The starting design was a nanobody aimed at the oxidative damage protection protein from Pseudomonadota.

Target sequence: MHTKIMCQHLGSLQTRFDEPPYPGKIGKVVLQYISQEAWQLWLEEQTKLINENRLSPLEHDDRKQLEQKLIHYLGLAGYLDEIQQK

Starting nanobody: QVQLAETGGGLVQPGGARTLSCAASESISKLFSIGWYRQAPGKPRELVAEIYVDGEITYGDSLKGRFTISRDNAANTVNLQMNNLAPEDTALYYCNASLWPNLQLHIYWGQGTQVTVSS

The predicted pose of the binder on its target:
């Protein structure tokens, strides 16, 4: 059973996640603030970035680059700063 | 498809210690990430600790350094050492792993192992 969340990326009530869709602290913040619909838009953007820049998500530098793009795309920097200060 | 099996849960007295173990059906060196989450009743599932394929480790914010995650490549397990346990650590502890086949991240969960810290 899915419930709704005020998605911080889309600015409207959308379908929430029941489990984090990404590991780590990024997944925690996405679970709290980002809808499934916004995440799907990010996945489409991620595919373009990987193909256009020939990135390998398993490689450390490429993974960090993709995570930075994720954080920027979904506007998560402020939320991630808050959990690091706690 | 990755199968994950947790062991090590049970009843623990306050101040006690416990080690959880997660066995994976895939070589842990091939996973994008593997780690531990927990969920107490009525609360959202939260990160406890995670190891990425490149060896980077992330811990959840509320653990105050009491928990340590490690990989055992020979046993193909990921272990969570929990020290100085308190009632607020009572939760169902899940092993979690991710794998990146064909440019798509897939997330897998174990069935969970219950850790109960008595008051």
């Amino acid at each position: 059973m899915h419930t709704k969340i005020m998605c911080q990326h889309l600015g409207s009530l959308q379908t929430r996640f029941d489990e984090p869709p990404y590991p780590g602290k990024i997944g925690k913040v996405v679970l709290q603030y980002i809808s499934q619909e916004a995440w799907q838009l990010w996945l489409e953007e991620q595919t373009k970035l990987i193909n256009e820049n020939r990135l390998s998500p398993l490689e450390h530098d490429d993974r960090k680059q993709l995570e930075q793009k994720l954080i920027h795309y979904l506007g998560l920097a402020g939320y991630l700063d808050e959990i690091q200060q706690k | 498809q990755v199968q994950l099996a947790e062991t090590g849960g049970g009843l623990v007295q306050p101040g006690g210690a416990r080690t959880l173990s997660c066995a994976a059906s895939e070589s842990i060196s091939k996973l994008f990430s593997i780690g531990w989450y927990r969920q107490a009743p009525g609360k959202p599932r939260e990160l406890v600790a995670e190891i990425y394929v490149d060896g980077e480790i992330t811990y959840g914010d509320s653990l105050k350094g009491r928990f340590t995650i490690s990989r055992d490549n020979a046993a193909n397990t990921v272990n969570l050492q929990m020290n100085n346990l308190a009632p607020e650590d009572t939760a169902l502890y899940y092993c979690n792993a991710s794998l990146w086949p064909n440019l798509q991240l897939h997330i897998y969960w174990g069935q969970g192992t219950q850790v109960t810290v008595s008051s």

The nanobody sat across the target's loop from E19 to G24, touching it with all three CDRs and several framework residues. CDR2 also reached a second patch around the target's L58, H60, R63 and K64, while CDR3 extended to the helix carrying Q46. Numbering runs sequentially along each chain, without an antibody scheme.

Every structure and outcome here was computed, and none was measured. Each variant was compared with the working design, meaning the best one up to that point.

## Variant 1: S33A+S98Y+I107P

Basically, S33A+S98Y+I107P pushed predicted binding upward. In CDR3, S98 had only grazed the target's P23, whereas Y98 lay along P21, Y22 and P23 and hydrogen-bonded to the backbone of P20 and Y22. The binder's A33 still touched target P23, while P107 gave up isoleucine's contact with target P21. Tyrosine suits a proline-rich loop and plausibly drove the gain, though it was not added alone. All three mutations entered the working design.

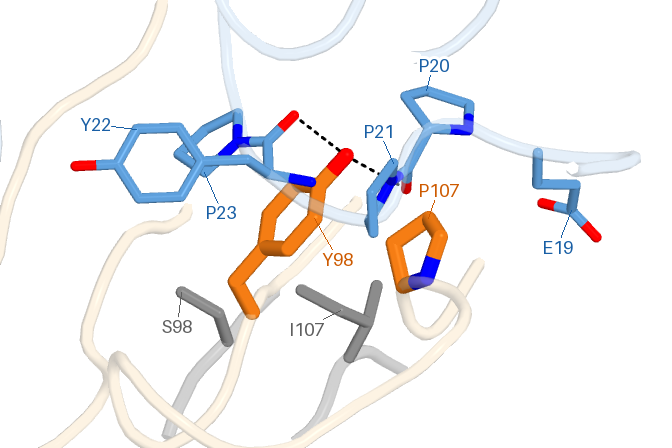
S98Y and I107P beside target residues E19 to P23, with old side chains gray, new ones orange and the target's residues blue. Dashes in these pictures mark polar contacts in a single prediction; the discussion ignores those that don't recur across predictions.

## Variant 2: D54H

The D54H variant was scored, and the predicted verdict was strongly detrimental. D54, in CDR2, had formed a salt bridge with the target's R63 and a hydrogen bond with its H60. Histidine touched target E59 and H60 and bonded to the L58 backbone, but lost the bridge. The new contacts apparently could not replace a negative charge beside arginine.

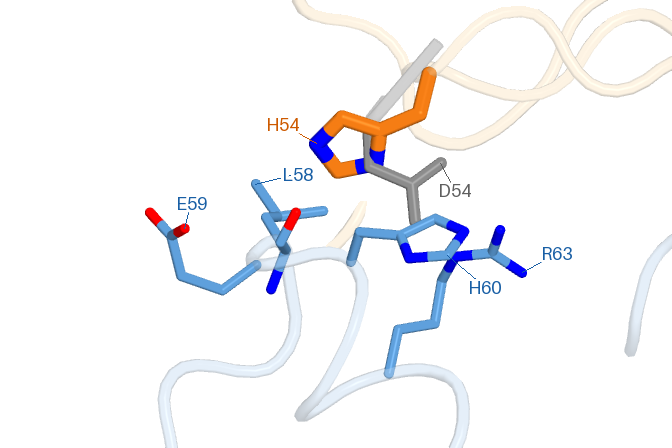
D54H with the target's L58, E59, H60 and R63.

## Variant 3: A33W+V53S+E56L+N102Q

Given A33W+V53S+E56L+N102Q, the model expected greatly diminished binding. The binder's E56 had bridged to target R63 and K64, and leucine merely brushed R63. W33 reached only target P23, as alanine had, S53 added a hydrogen bond to the target's L58 backbone, and Q102 made glancing contacts. The lost charge was a likely contributor, though four simultaneous mutations left the blame uncertain.

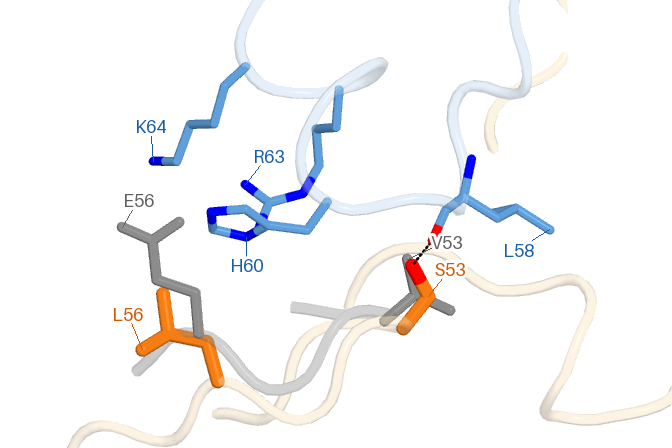
E56L and V53S with the target's L58, H60, R63 and K64.

## Variant 4: L105V

Next came L105V, which left predicted binding essentially unaffected. This CDR3 leucine only skimmed the target's P21, and the shorter valine made no consistent contact, so there was probably little to lose. The working design kept leucine.

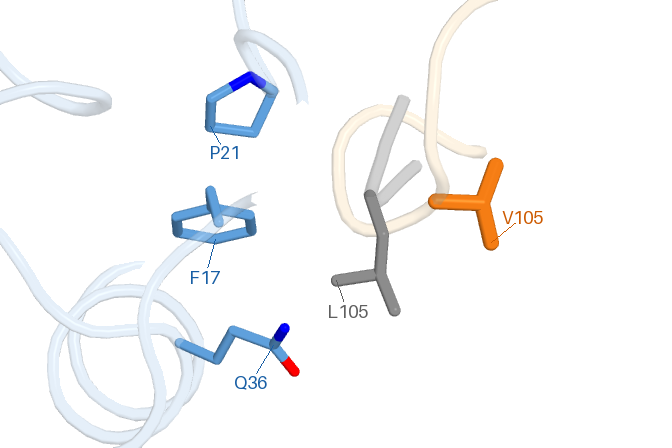
L105V near the target's F17, P21 and Q36.

## Variant 5: Y52F+D54T+E56R+L105S

When Y52F+D54T+E56R+L105S was modeled, the complex was severely destabilized. The nanobody could not be placed reliably, so its new contacts are unknown. Removing both CDR2 acids and introducing an arginine where the target presents R63 and K64 may have turned attraction into repulsion.

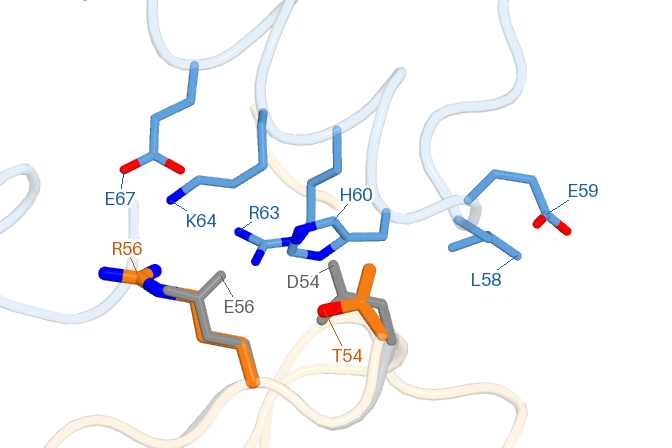
E56R and D54T, laid onto the working design's pose, near the target's H60, R63 and K64.

## Variant 6: T58E

For T58E, the computed effect was favorable for binding. This CDR2 threonine had made no lasting contact with the target. The longer glutamate rested against the target's G24 and K25 and hydrogen-bonded to the K25 backbone, so the extra reach seems to have put an idle position to use. T58E was carried forward.

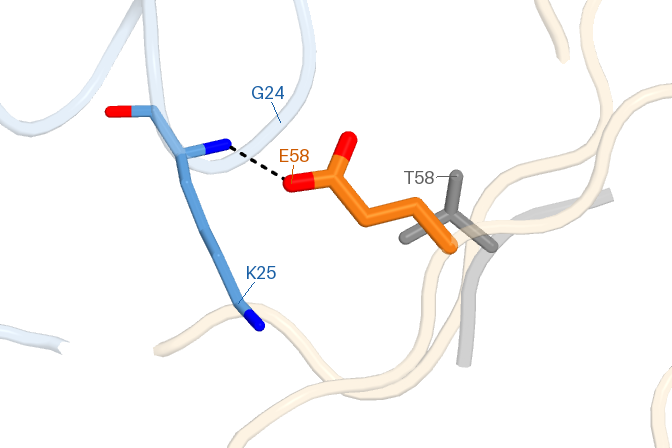
T58E with the target's G24 and K25.

## Variant 7: F32L

F32L nudged the CDR1 side chain down in size and pushed predicted binding lower. F32 had spanned both target patches, touching Y22, P23, L58 and R63. Leucine kept the first three but missed R63, and the binder's Y98 lost its hydrogen bond to target Y22. A broad aromatic ring probably fills this junction better.

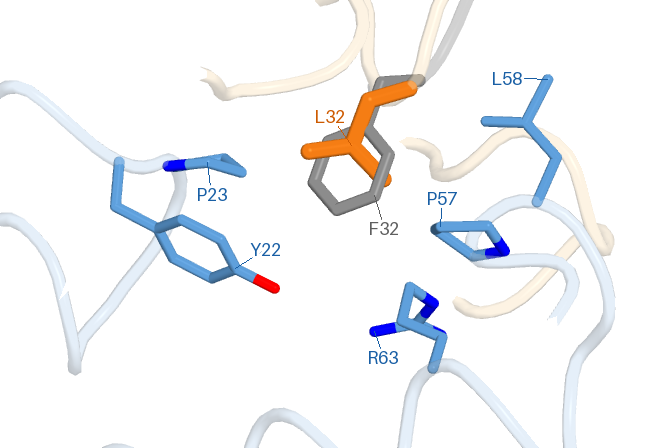
F32L among the target's Y22, P23, P57, L58 and R63.

## Variant 8: F32I+Y52R+E58N+Y98I

The verdict on F32I+Y52R+E58N+Y98I was a severe loss of predicted binding. No trustworthy arrangement of the complex emerged. Three aromatic rings that had surrounded the target's P23 disappeared together, along with the binder's E58, so no single mutation could be blamed.

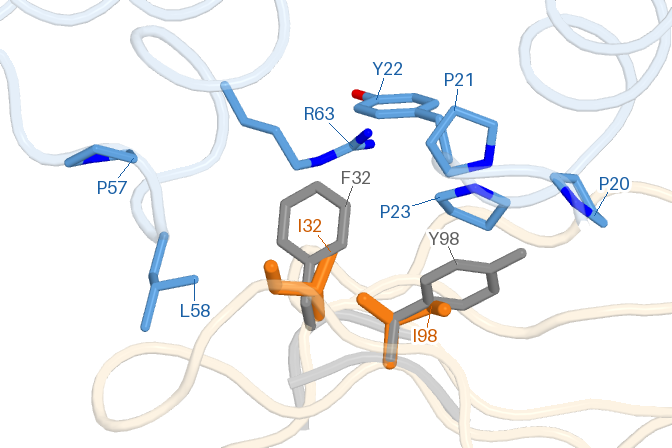
Y98I and F32I, laid onto the working design's pose, near the target's P20 to P23, L58 and R63.

## Variant 9: I28V+V53A+P101L+N102G

Given I28V+V53A+P101L+N102G, the model expected improved binding. The mutated residues' own contacts did not explain it: A53 touched the target's L58 as valine had, and the other three stayed off the interface. Elsewhere, the binder's E58 gained a salt bridge to target K25, and its Q104 a hydrogen bond to target Q40, perhaps through subtle loop adjustments. All four mutations joined the working design.

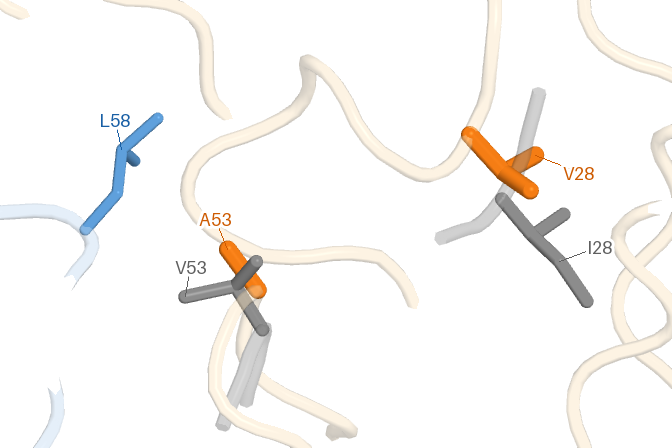
V53A and I28V, shown with the target's L58.

## Variant 10: Y52V+D54Q+Q104F

With Y52V+D54Q+Q104F, predicted binding was sharply diminished. The binder's Y52 had leaned on target P23 and R63, and valine reached neither. Q54 stayed against target H60 but lacked the charge to bridge to R63, while F104 exchanged the hydrogen bond to target Q40 for contact with L43. The weakened hold on R63 was a plausible cause.

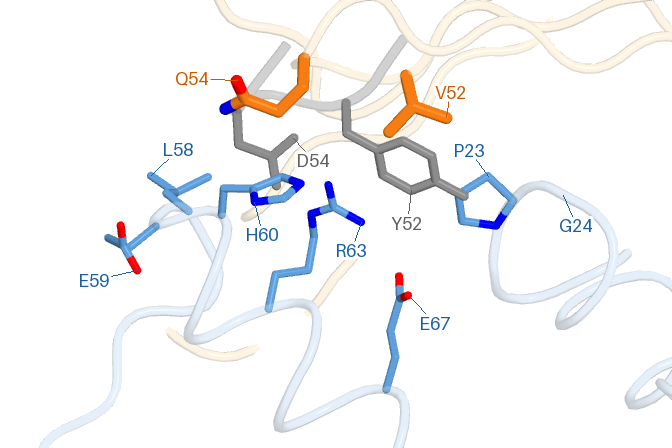
D54Q and Y52V with the target's P23, H60 and R63.

## Variant 11: F32I+Y52K+A53P+P107H

When F32I+Y52K+A53P+P107H was modeled, the complex became far less stable. I32 retained only the target's R63, K52 left P23 and R63 to graze E67, and P53 lost L58. The binder's D54 and E56 also lost their bridges to target R63, suggesting that the rings help position the acids. A new bond from H107 to the target's P20 backbone did not compensate.

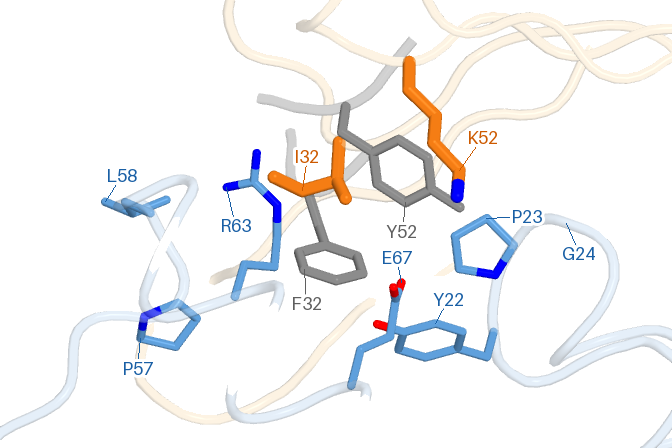
F32I and Y52K with the target's Y22, P23, L58, R63 and E67.

## Variant 12: F32R+D54G+E56L

For F32R+D54G+E56L, the predicted effect was highly unfavorable. The nanobody shifted on the target, and neither G54 nor L56 held any contact where the acids had formed salt bridges. R32 gave up the ring's contacts and paired with the target's E67, but sat close to the like-charged R63. This combination probably left the basic patch poorly matched.

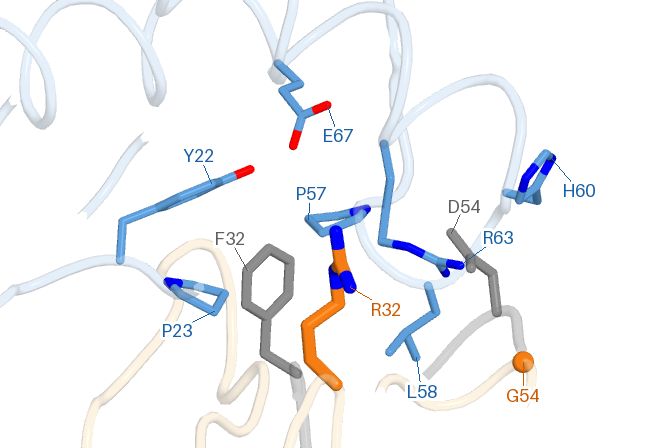
F32R and D54G with the target's P23, H60, R63 and E67.

## Variant 13: Y52F+Y98R+W100L+G102N

Basically, Y52F+Y98R+W100L+G102N left predicted binding where it was. F52 preserved tyrosine's contacts with the target's P23 and R63. R98 still lay against target Y22 and P23 and bonded to the P20 backbone, so a long hydrogen-bond donor could apparently do much of tyrosine's job. L100 moved from target L43 and Q46 to P57, and N102 made no contact. None was adopted.

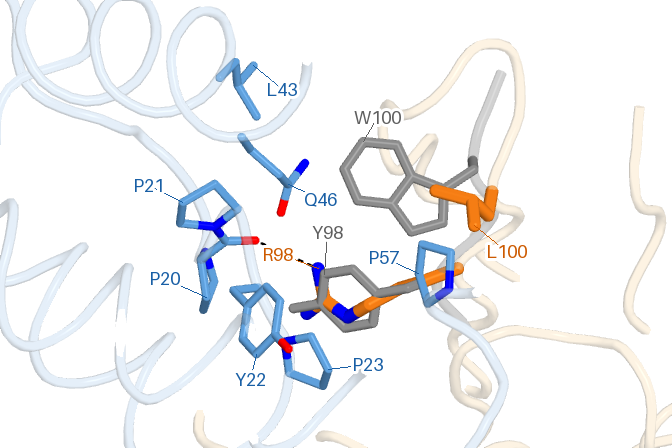
Y98R and W100L with the target's P20 to P23, L43, Q46 and P57.

## Variant 14: Y98H

Y98H was scored, and the predicted verdict was detrimental. Histidine remained against the target's Y22 and P23 but lost P21 and the backbone hydrogen bonds. Since both tyrosine and arginine had bonded to target P20, histidine was probably too short, and a ring alone was not enough.

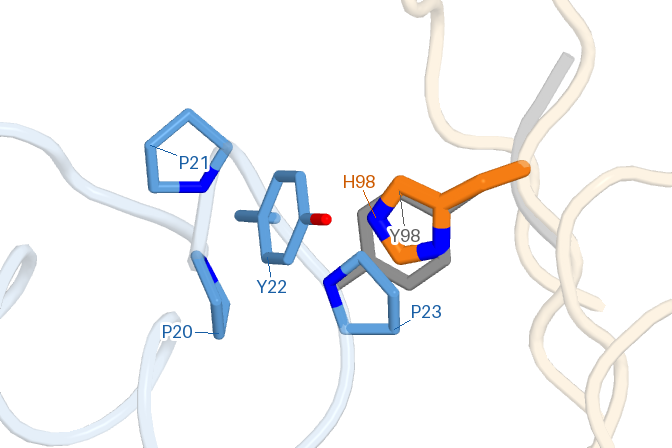
Y98H beside the target's P20 to P23.

## Variant 15: E50G+E58I+Y98L+L105V

Given E50G+E58I+Y98L+L105V, the model expected much weaker binding. G50 lost the target's P23, I58 lost the hydrogen bond and salt bridge to K25, and L98 touched only P23, with no polar group to offer the backbone. V105 slipped off target Y22, although that mutation had been harmless earlier. The combined loss of grip along the loop likely explained the drop.

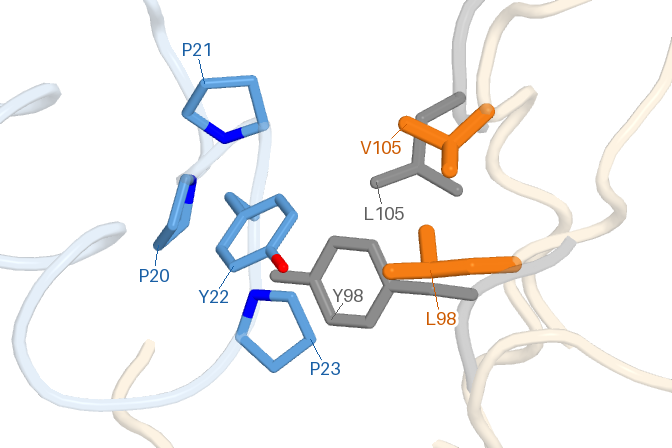
Y98L and L105V beside the target's P20 to P23.

## Variant 16: E56L

Here E56L was examined alone, and predicted binding was diminished. Leucine gave up the salt bridges to the target's R63 and K64 and only brushed R63. The binder's R45 and D61 gained bridges to target E19 and K28 without making up the difference, which supports a specific need for the acid at binder position 56.

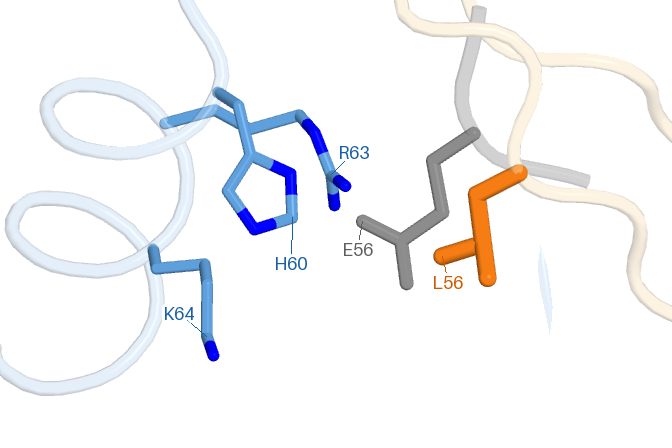
E56L with the target's H60, R63 and K64.

## Variant 17: Y52F+L105V+P107V

When Y52F+L105V+P107V was modeled, the complex was about as stable as before. F52 again held the target's P23 and R63, suggesting that the ring matters more than the hydroxyl. V105 and V107 touched the target only lightly. The binder's E58 lost its salt bridge to target K25 at no evident net cost. The working design stayed unchanged.

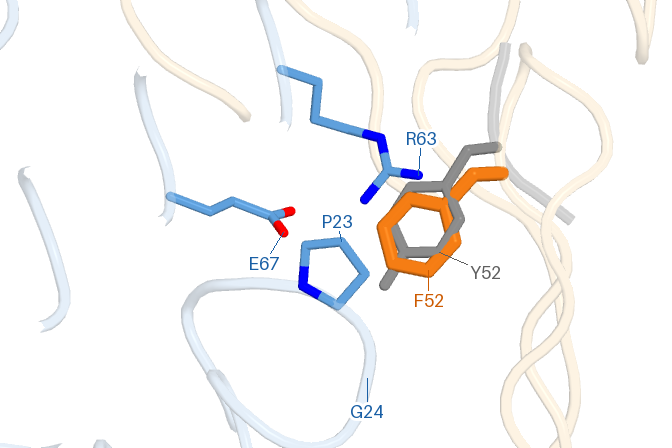
Y52F with the target's P23, G24, R63 and E67.

## What the target wants

The best design was variant 9, carrying I28V+S33A+V53A+T58E+S98Y+P101L+N102G+I107P. Its predicted binding was far better than that of the starting nanobody, and its interface was modeled with confidence.

Final sequence: QVQLAETGGGLVQPGGARTLSCAASESVSKLFAIGWYRQAPGKPRELVAEIYADGEIEYGDSLKGRFTISRDNAANTVNLQMNNLAPEDTALYYCNAYLWLGLQLHPYWGQGTQVTVSS

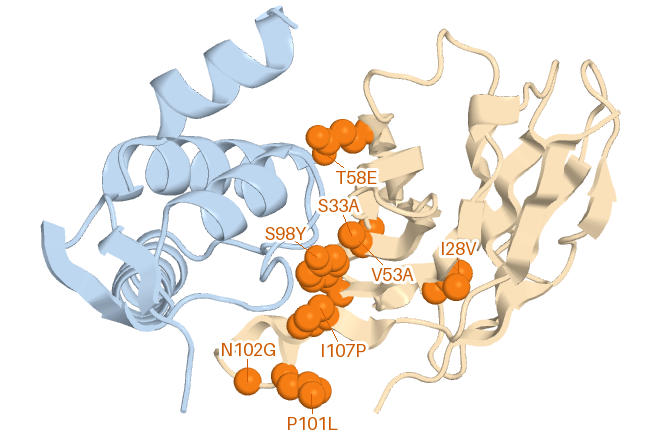
The whole final complex, with the target pale blue, the binder pale orange and side chains that differ from the start as orange spheres.

The predictions favor aromatic rings around the target's P23: phenylalanine at binder position 32, and tyrosine or phenylalanine at 52, both also touching target R63. Binder position 98 needs a long side chain that can hydrogen-bond to the target's loop backbone. Tyrosine served well, and arginine was tolerated in one combination.

They also favor acids facing the target's basic residues, with the binder's D54 against R63, E56 against R63 and K64, and E58 beside K25. Binder positions 105 and 107 appear more forgiving. The changes to avoid are removing the charge at binder positions 54 or 56, giving up the rings at 32 or 52, and shortening 98. Positive charge near the target's R63 also looks risky, though it appeared only alongside other mutations.